The target is a GXWXG domain-containing protein from Botryosphaeriaceae.

Target sequence: MNSNSPEKRVLQLIDADDEDNGADVRELRSLFDALAPIQPSELLGDWSGGDFHGYGEKATHPLHAMLETYRWAGMLVESFEDAKPVMTWTDEGMRVENEYWGRAVIRELKMRDVLSACCIFDRWPIFYHFRRVSDSTIMGMTEFKDDAMKQAGDYYFWIRK

Starting minibinder sequence: MTRKEKILQEFGPEFMALLQKARAIQRAKNGTEDTEENREEYRKLASKFVKAKAKETRAELKQ

Modelled complex:
């Protein structure tokens, strides 16, 4: 594997998981755009997840604090017609879906000239876009059509088996 | 639905309301032009409100 590859850099950022070592959102966008697309079948399964710590001191995305509050635990994709994009950890160490954010479907969608798998929420104008990092790690980007969320900018995360 | 699950579910609409509040304040102060400066001011304010509410929510979950 190329030591300067976008895949290696994303894995490095995931492993760094430290507010002092957070990635700049411009770097996250550049990495996401450089990664290969995935097919919907690659999303099937039970994924843990996280985000990219910090966004730096000046540019914290408001979703970071929300996902920390939920103890966001990734997503569960049982079929292309039944995905649970917001799973949360209970105190007992189990994962449960968040009913407010609800369920979703999996499709292919062309975004920024790349056709890749996309998780489309049933109740909200929210899209998760995905790119491949490794056989077990996928980078995501949350797109919102809500004006307040659009003003905050794209939100980057990762999922892992 | 358990009590803790209900508290976490209720955080969703509260989060959305805090984003709208922060957006209204930032737009009243700095105008509506879509600049990186306005986006950053909005993100700072929204994150501050969400972090404060998150602290309250986590305290409630411990009760």
């Amino acid at each position: 594997m190329n030591s300067n590859s976008p895949e290696k850099r994303v894995l490095q950022l995931i492993d760094a998981d430290d507010e002092d070592n957070g990635a700049d959102v411009r770097e996250l966008r550049s990495l996401f755009d450089a990664l290969a697309p995935i097919q919907p079948s690659e999303l099937l399964g039970d994924w843990s997840g996280g985000d990219f710590h910090g966004y730096g001191e000046k540019a914290t995305h408001p979703l970071h604090a929300m996902l920390e509050t939920y103890r966001w635990a990734g997503m569960l994709v049982e079929s292309f017609e039944d995905a649970k994009p917001v799973m949360t950890w209970t105190d007992e160490g189990m994962r449960v879906e968040n009913e407010y954010w609800g369920r979703a479907v999996i499709r292919e969608l062309k975004m920024r000239d790349v056709l890749s798998a996309c998780c489309i929420f049933d109740r909200w104008p929210i899209f998760y876009h995905f790119r491949r990092v490794s056989d077990s790690t996928i980078m995501g980007m949350t797109e919102f059509k809500d004006d307040a969320m659009k003003q905050a900018g794209d939100y980057y995360f990762w999922i892992r088996k | 639905m358990t009590r803790k699950e209900k508290i976490l579910q209720e955080f969703g609409p509260e989060f959305m309301a805090l984003l709208q509040k922060a957006r209204a304040i930032q737009r009243a102060k700095n105008g509506t032009e879509d600049t990186e400066e306005n986006r950053e001011e909005y993100r700072k304010l929204a994150s501050k409100f969400v972090k404060a509410k998150a602290k309250e929510t986590r305290a409630e979950l411990k009760q």

The structures and binding effects described here are computed estimates that only experiments could confirm.

## Round 1: Gln9Glu/Arg58Lys

Applied to the starting binder, Gln9Glu/Arg58Lys leaves predicted affinity about the same. Gln9 rests against target Glu99, whereas Glu9 also hydrogen-bonds to the backbone of target Glu99 and Tyr100. Lys58 trades arginine's hydrogen bond to the backbone of target Thr69 for a salt bridge with target Glu68. These polar contacts bring no net gain, so the starting design remains the current lead.

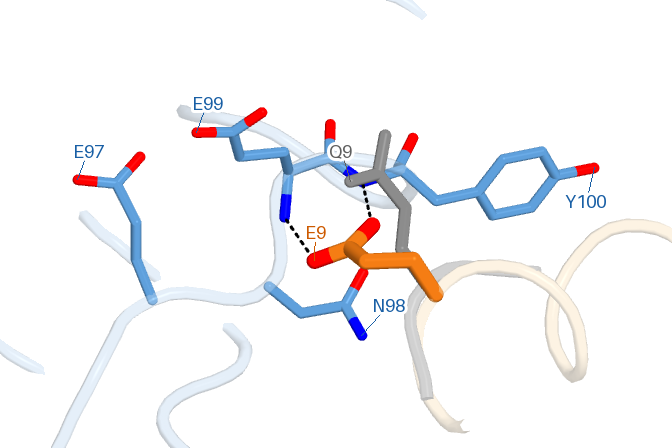
Gln9Glu is shown with the old side chain in gray, the new one in orange, and target Asn98, Glu99 and Tyr100 in blue. Only one of the repeated predictions is pictured each time, with dashes for its possible hydrogen bonds; the text goes by what most predictions agree on, which may be fewer bonds.

## Round 2: Met16Lys

Met16Lys is predicted to weaken binding. Methionine lies against target Trp101, while lysine only grazes target Trp124 and Asp146. A charged side chain is probably a poor replacement beside an aromatic ring, and Met16 stays.

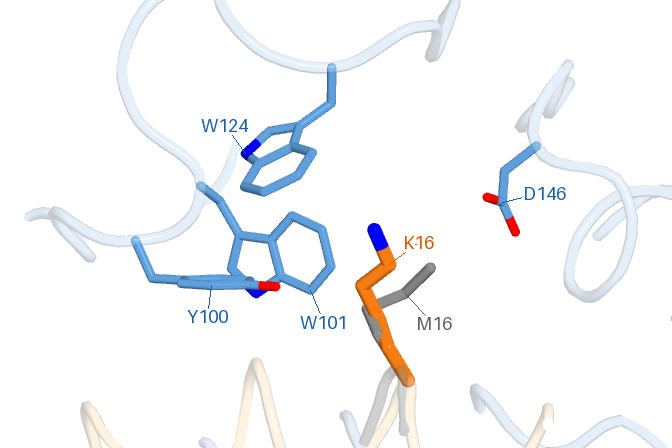
Met16Lys is shown with target Tyr100, Trp101, Trp124 and Asp146.

## Round 3: Phe11Leu/Arg23Met/Val50Ser

Phe11Leu/Arg23Met/Val50Ser is computed to be roughly neutral and is not adopted. Leu11 preserves phenylalanine's contacts with target Met66, Thr69 and Tyr70, suggesting that this position does not require a ring. Met23 keeps arginine's packing but loses its hydrogen bond to target Gln151, and binder position 50 shifts from target Ala65 to Pro62.

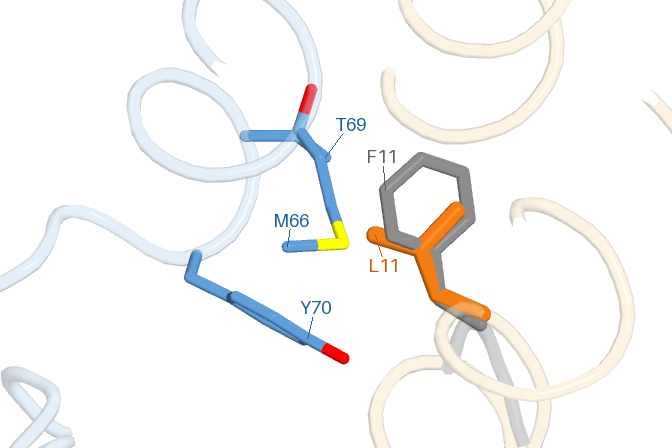
Phe11Leu is shown with target Met66, Thr69 and Tyr70.

## Round 4: Thr57His

The Thr57His variant is expected to be a weaker binder. Threonine, on the binder's second helix, sits against target Thr69, but histidine finds no lasting partner. The compact side chain seems to fit this spot better and is retained.

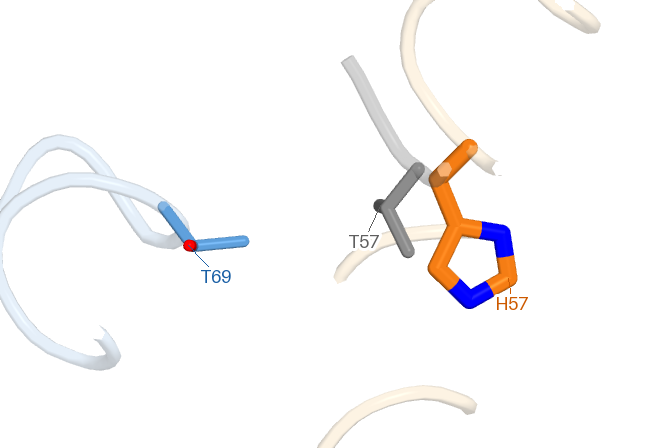
Thr57His is shown with target Thr69.

## Round 5: Gln26Arg/Tyr42His/Ser47Val

With Gln26Arg/Tyr42His/Ser47Val, predicted affinity increases, and the variant becomes the current lead. Val47 exchanges serine's hydrogen bond to the backbone of target Thr60 for packing against target His61 and Pro62. His42 reproduces tyrosine's contacts, including a hydrogen bond to the backbone of target Ala148, while Arg26 loses glutamine's bond to target Gln151. Elsewhere, binder Gln20 gains a hydrogen bond to target Asp146. Valine's nonpolar contact may contribute, but the effects cannot be separated.

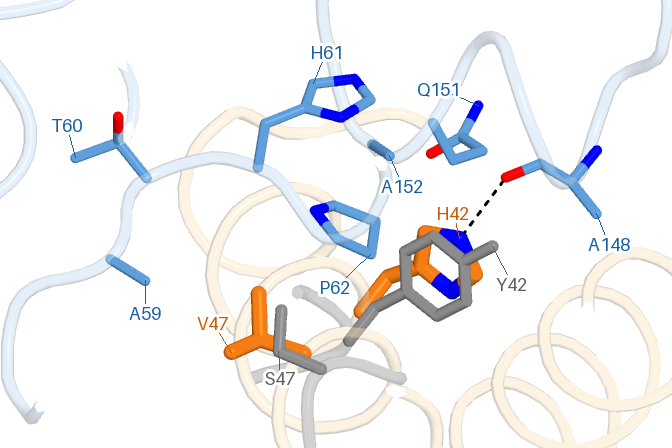
Tyr42His and Ser47Val are shown with target Thr60, His61, Pro62, Ala148, Gln151 and Ala152.

## Round 6: Lys4Glu/Gln9Glu

Lys4Glu/Gln9Glu makes little difference to predicted affinity, so the current lead stands. Reversing the charge at binder position 4 breaks a salt bridge with target Asp91 and places an acid near both that residue and target Glu92. Glu9 again bonds to the target backbone, where glutamine makes only light contact. The two effects may cancel, or both may be small.

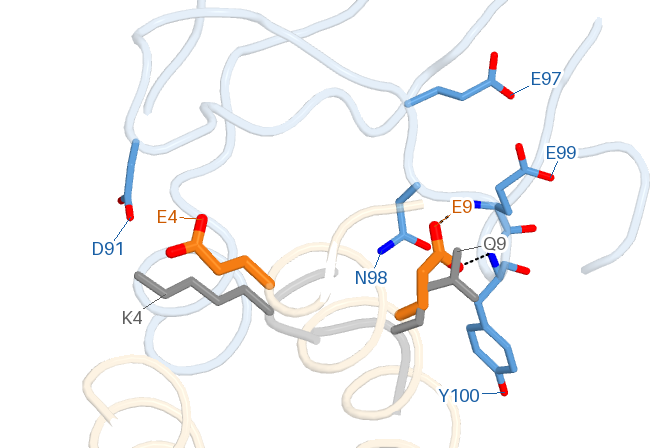
Lys4Glu and Gln9Glu are shown with target Asp91, Asn98, Glu99 and Tyr100.

## Round 7: Met16Arg

Met16Arg is computed to be strongly unfavorable and is rejected. Arginine reaches target Trp124 and forms a salt bridge with target Asp146, but gives up methionine's contacts with target Trp101 and Met149. Along the same helix, binder Leu8 and Phe11 lose touch with target Thr69. Together with Met16Lys, this suggests that position 16 needs nonpolar packing more than an ion pair.

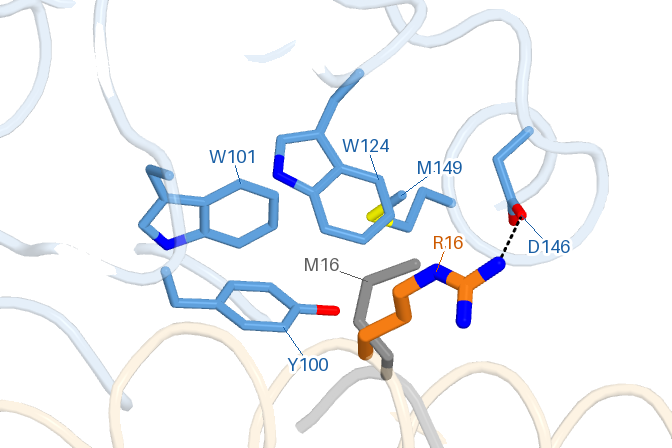
Met16Arg is shown with target Trp101, Trp124, Asp146 and Met149.

## Round 8: His42Leu/Val47His/Leu61His

His42Leu/Val47His/Leu61His is predicted to weaken binding greatly. In the current lead, which is kept, His42 bonds to the backbone of target Ala148, Val47 lies against target His61 and Pro62, and Leu61 just brushes target Thr69. The variant cannot be placed reliably on the target, so there are no new contacts to explain the loss.

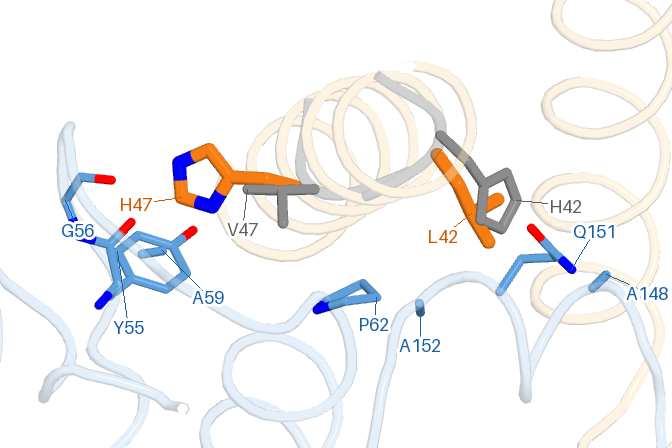
His42Leu and Val47His are laid onto the current lead's pose, with target Tyr55, Pro62, Ala148, Gln151 and Ala152.

## Round 9: Phe11Val/Gln20Ile/Val47Leu

With Phe11Val/Gln20Ile/Val47Leu, the modelled interface deteriorates sharply. The shorter Val11 keeps target Met66 and Tyr70 but no longer reaches Thr69. Ile20 cannot make glutamine's hydrogen bond to target Asp146, and Leu47 meets target Thr60 in place of His61 and Pro62. Any of these changes could matter, and none is carried forward.

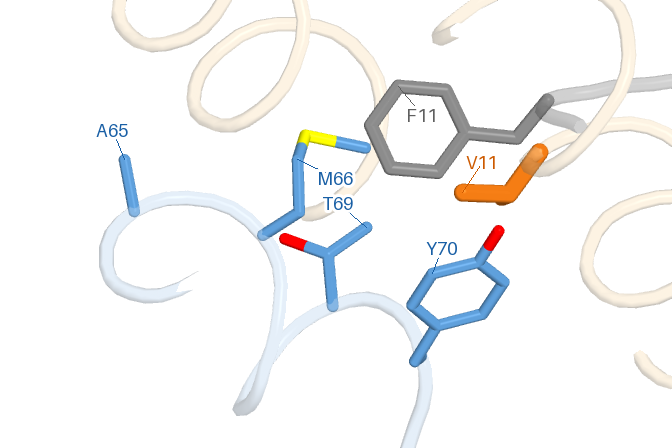
Phe11Val is shown with target Ala65, Met66, Thr69 and Tyr70.

## Round 10: Lys4His/Phe15Val

Lys4His/Phe15Val is expected to bind about as well as the current lead, which stays in place. His4 loses the salt bridge to target Asp91. Phe15 spans target Pro62, Leu63, Met66 and Met149, whereas valine touches only Met66. New hydrogen bonds from binder Gln9 to the target backbone may compensate, but the contacts do not fully explain this tolerance.

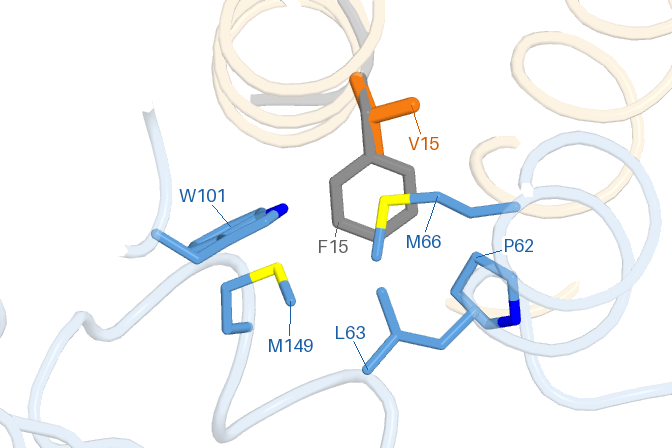
Phe15Val is shown with target Pro62, Leu63, Met66 and Met149.

## Round 11: Pro13Ile/Glu14Ala

Pro13Ile/Glu14Ala is predicted to strengthen binding, and both substitutions enter the current lead. Ile13 touches target Tyr100 as proline does, and binder position 14 has no stable partner before or after. Nearby, binder Leu8 gains a backbone hydrogen bond to target Tyr70, and binder Gln9 settles against target Tyr100. Because proline disrupts helices and alanine favors them, the benefit may come from a better-formed first helix.

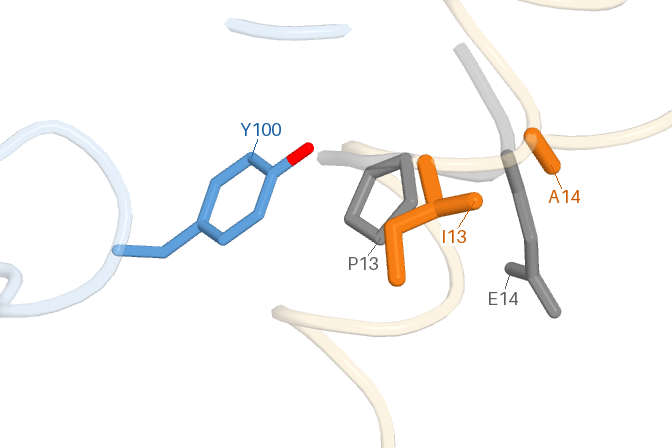
Pro13Ile and Glu14Ala are shown with target Tyr100.

## Round 12: Gly12Phe

Gly12Phe is computed to be favorable and joins the current lead. Glycine offers only a backbone hydrogen bond to target Tyr70. Phenylalanine extends from the first helix into a cluster formed by target Met66, Tyr100, Trp101 and Trp124. Its ring probably fills hydrophobic space that glycine leaves empty, outweighing the loss of neighboring contacts such as that between binder Phe11 and target Tyr70.

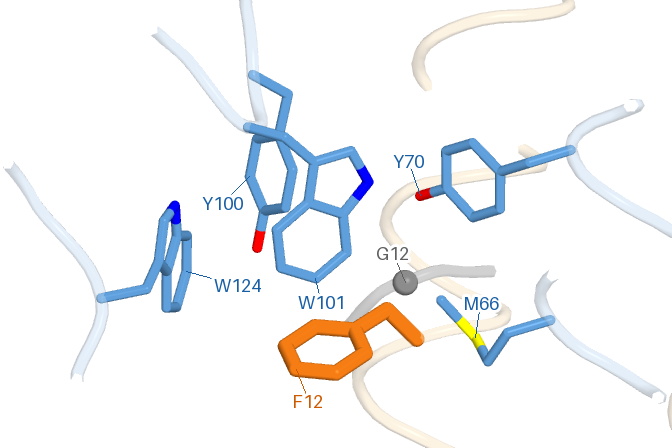
Gly12Phe is shown with target Met66, Tyr70, Tyr100, Trp101 and Trp124.

## Round 13: Arg39Lys/Arg58Glu

With Arg39Lys/Arg58Glu, predicted affinity decreases. Lys39 keeps the positive charge but loses arginine's hydrogen bond to the backbone of target Lys150. Glu58 bonds to target Thr69 but forfeits the salt bridge with target Glu68. Either loss could be responsible, and both arginines are retained.

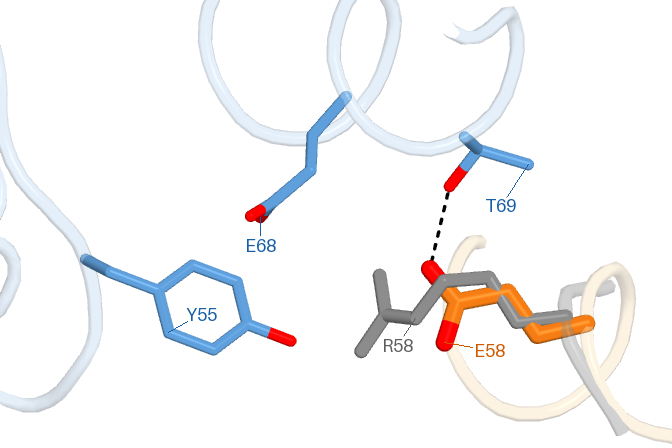
Arg58Glu is shown with target Tyr55, Glu68 and Thr69.

## Round 14: Phe12Asn/Phe15Met/His42Tyr

The Phe12Asn/Phe15Met/His42Tyr variant is expected to be a much weaker binder and is set aside. Asn12 hydrogen-bonds to target Tyr100 but loses target Met66, Trp101 and Trp124. Met15 gives up target Pro62 and Met149, while Tyr42 matches histidine's contacts. Reduced hydrophobic packing along the first helix is the likeliest explanation.

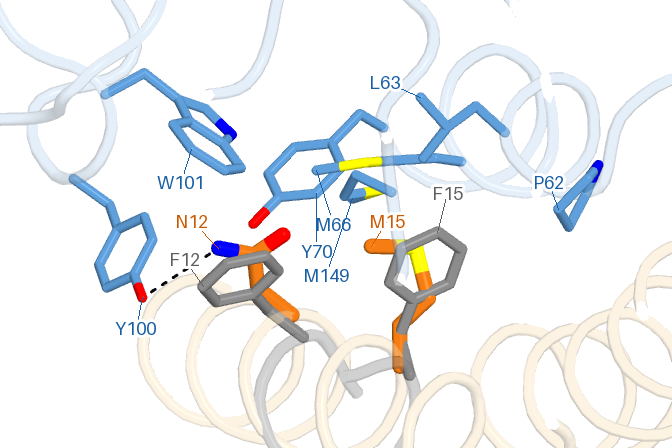
Phe12Asn and Phe15Met are shown with target Pro62, Met66, Tyr100, Trp101 and Met149.

## Round 15: Phe11Ile/Phe15Met/Leu19Met

Phe11Ile/Phe15Met/Leu19Met is computed to be highly unfavorable, leaving the current lead unchanged. Ile11 retains target Met66 but loses Ala65 and Thr69, Met15 again loses target Pro62, and Met19 keeps leucine's partners, target Pro62, Ala148 and Met149. All the new side chains are hydrophobic, which suggests that shape also matters on this face.

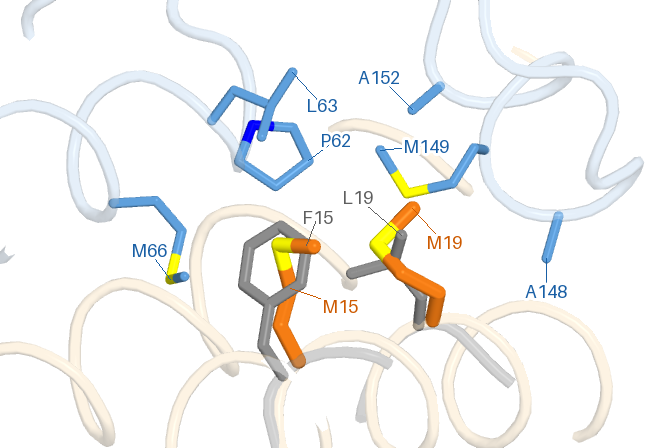
Phe15Met and Leu19Met are shown with target Pro62, Leu63, Met66, Ala148 and Met149.

## Round 16: Arg3Lys/Gln9Glu/Phe12Lys

For Arg3Lys/Gln9Glu/Phe12Lys, predicted affinity decreases steeply, and the variant is dropped. Binder position 3 has no steady partner in either form, and Glu9 loses glutamine's contact with target Tyr100. Lys12 reaches target Tyr100 and Trp124 but not Met66 or Trp101. Since Gln9Glu appears in earlier neutral variants, a charge in the aromatic cluster is the main suspect, although it is not tested alone.

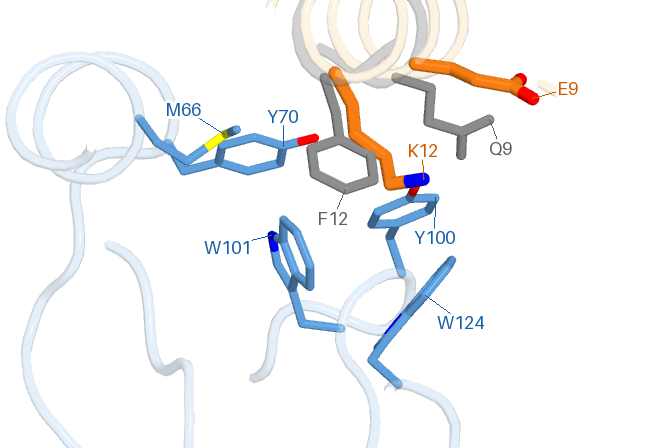
Gln9Glu and Phe12Lys are shown with target Met66, Tyr100, Trp101 and Trp124.

## Round 17: His42Glu

His42Glu is predicted to weaken binding, so histidine stays. Its ring lies against target Ala148, Gln151 and Ala152 and bonds to the Ala148 backbone, whereas glutamate only skims Gln151. Binder Gln20 and Arg39 also lose their hydrogen bonds to the target. The site appears to suit a ring that can donate a hydrogen bond, as both histidine and tyrosine can.

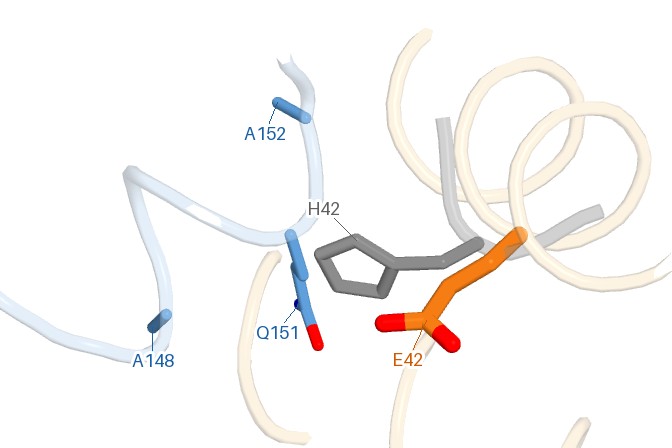
His42Glu is shown with target Ala148, Gln151 and Ala152.

## Round 18: Phe12Asp/Arg27Val/Lys51Ile

With Phe12Asp/Arg27Val/Lys51Ile, the modelled interface deteriorates severely, and the current lead is kept. Asp12 hydrogen-bonds to target Tyr70, Asn98 and Trp101 but loses target Met66 and Trp124. Those bonds may not repay the cost of removing a carboxylate from water. Val27 also loses a salt bridge with target Asp147, and Ile51 moves from target Tyr55 to Gly56 and Ala65, so the cause may be shared.

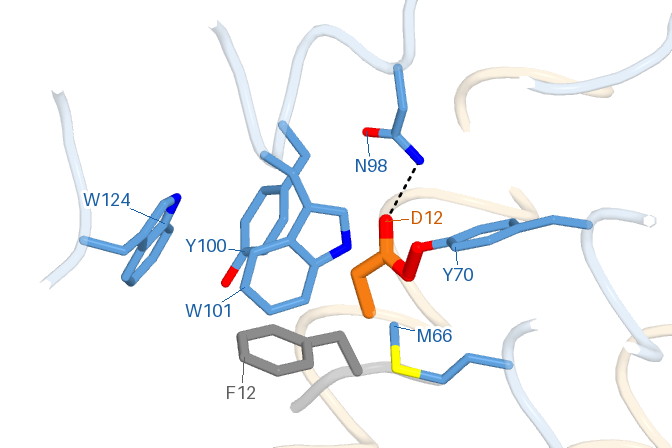
Phe12Asp is shown with target Met66, Tyr70, Asn98, Tyr100, Trp101 and Trp124.

## The final design

The best design is the lead from round 12, which is expected to be a far stronger binder than the start. It carries Gly12Phe/Pro13Ile/Glu14Ala/Gln26Arg/Tyr42His/Ser47Val.

Final sequence: MTRKEKILQEFFIAFMALLQKARAIRRAKNGTEDTEENREEHRKLAVKFVKAKAKETRAELKQ

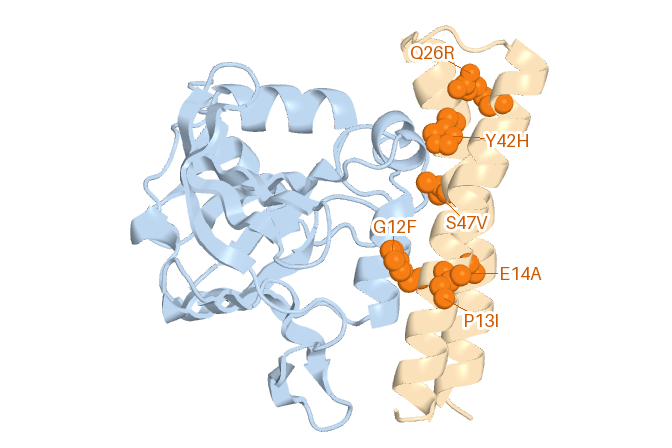
The final complex is shown with the target in pale blue, the binder in pale orange, and the side chains that differ from the start as orange spheres.

The predictions favor a first helix with a hydrophobic face at binder positions 8, 11, 12, 15, 16 and 19. The clearest preferences are phenylalanine at 12, among target Met66, Tyr100, Trp101 and Trp124, and methionine over lysine or arginine at 16. Combined substitutions suggest phenylalanine or leucine at 11, to reach target Thr69, and isoleucine and alanine at 13 and 14. Position 15 is less settled, since valine is tolerated in an earlier lead while methionine appears only in strongly unfavorable combinations.

On the second helix, the predictions favor a hydrogen-bonding ring at 42 beside target Ala148, a compact threonine at 57, and possibly valine at 47 against target His61 and Pro62. Around this core, binder Arg23 and Arg27 pair with target Asp147, and binder Arg58 with target Glu68. The main change to avoid is trading close-fitting nonpolar contact at 12 or 16 for a polar or charged side chain, which is predicted to bind more weakly even when new hydrogen bonds or a salt bridge form.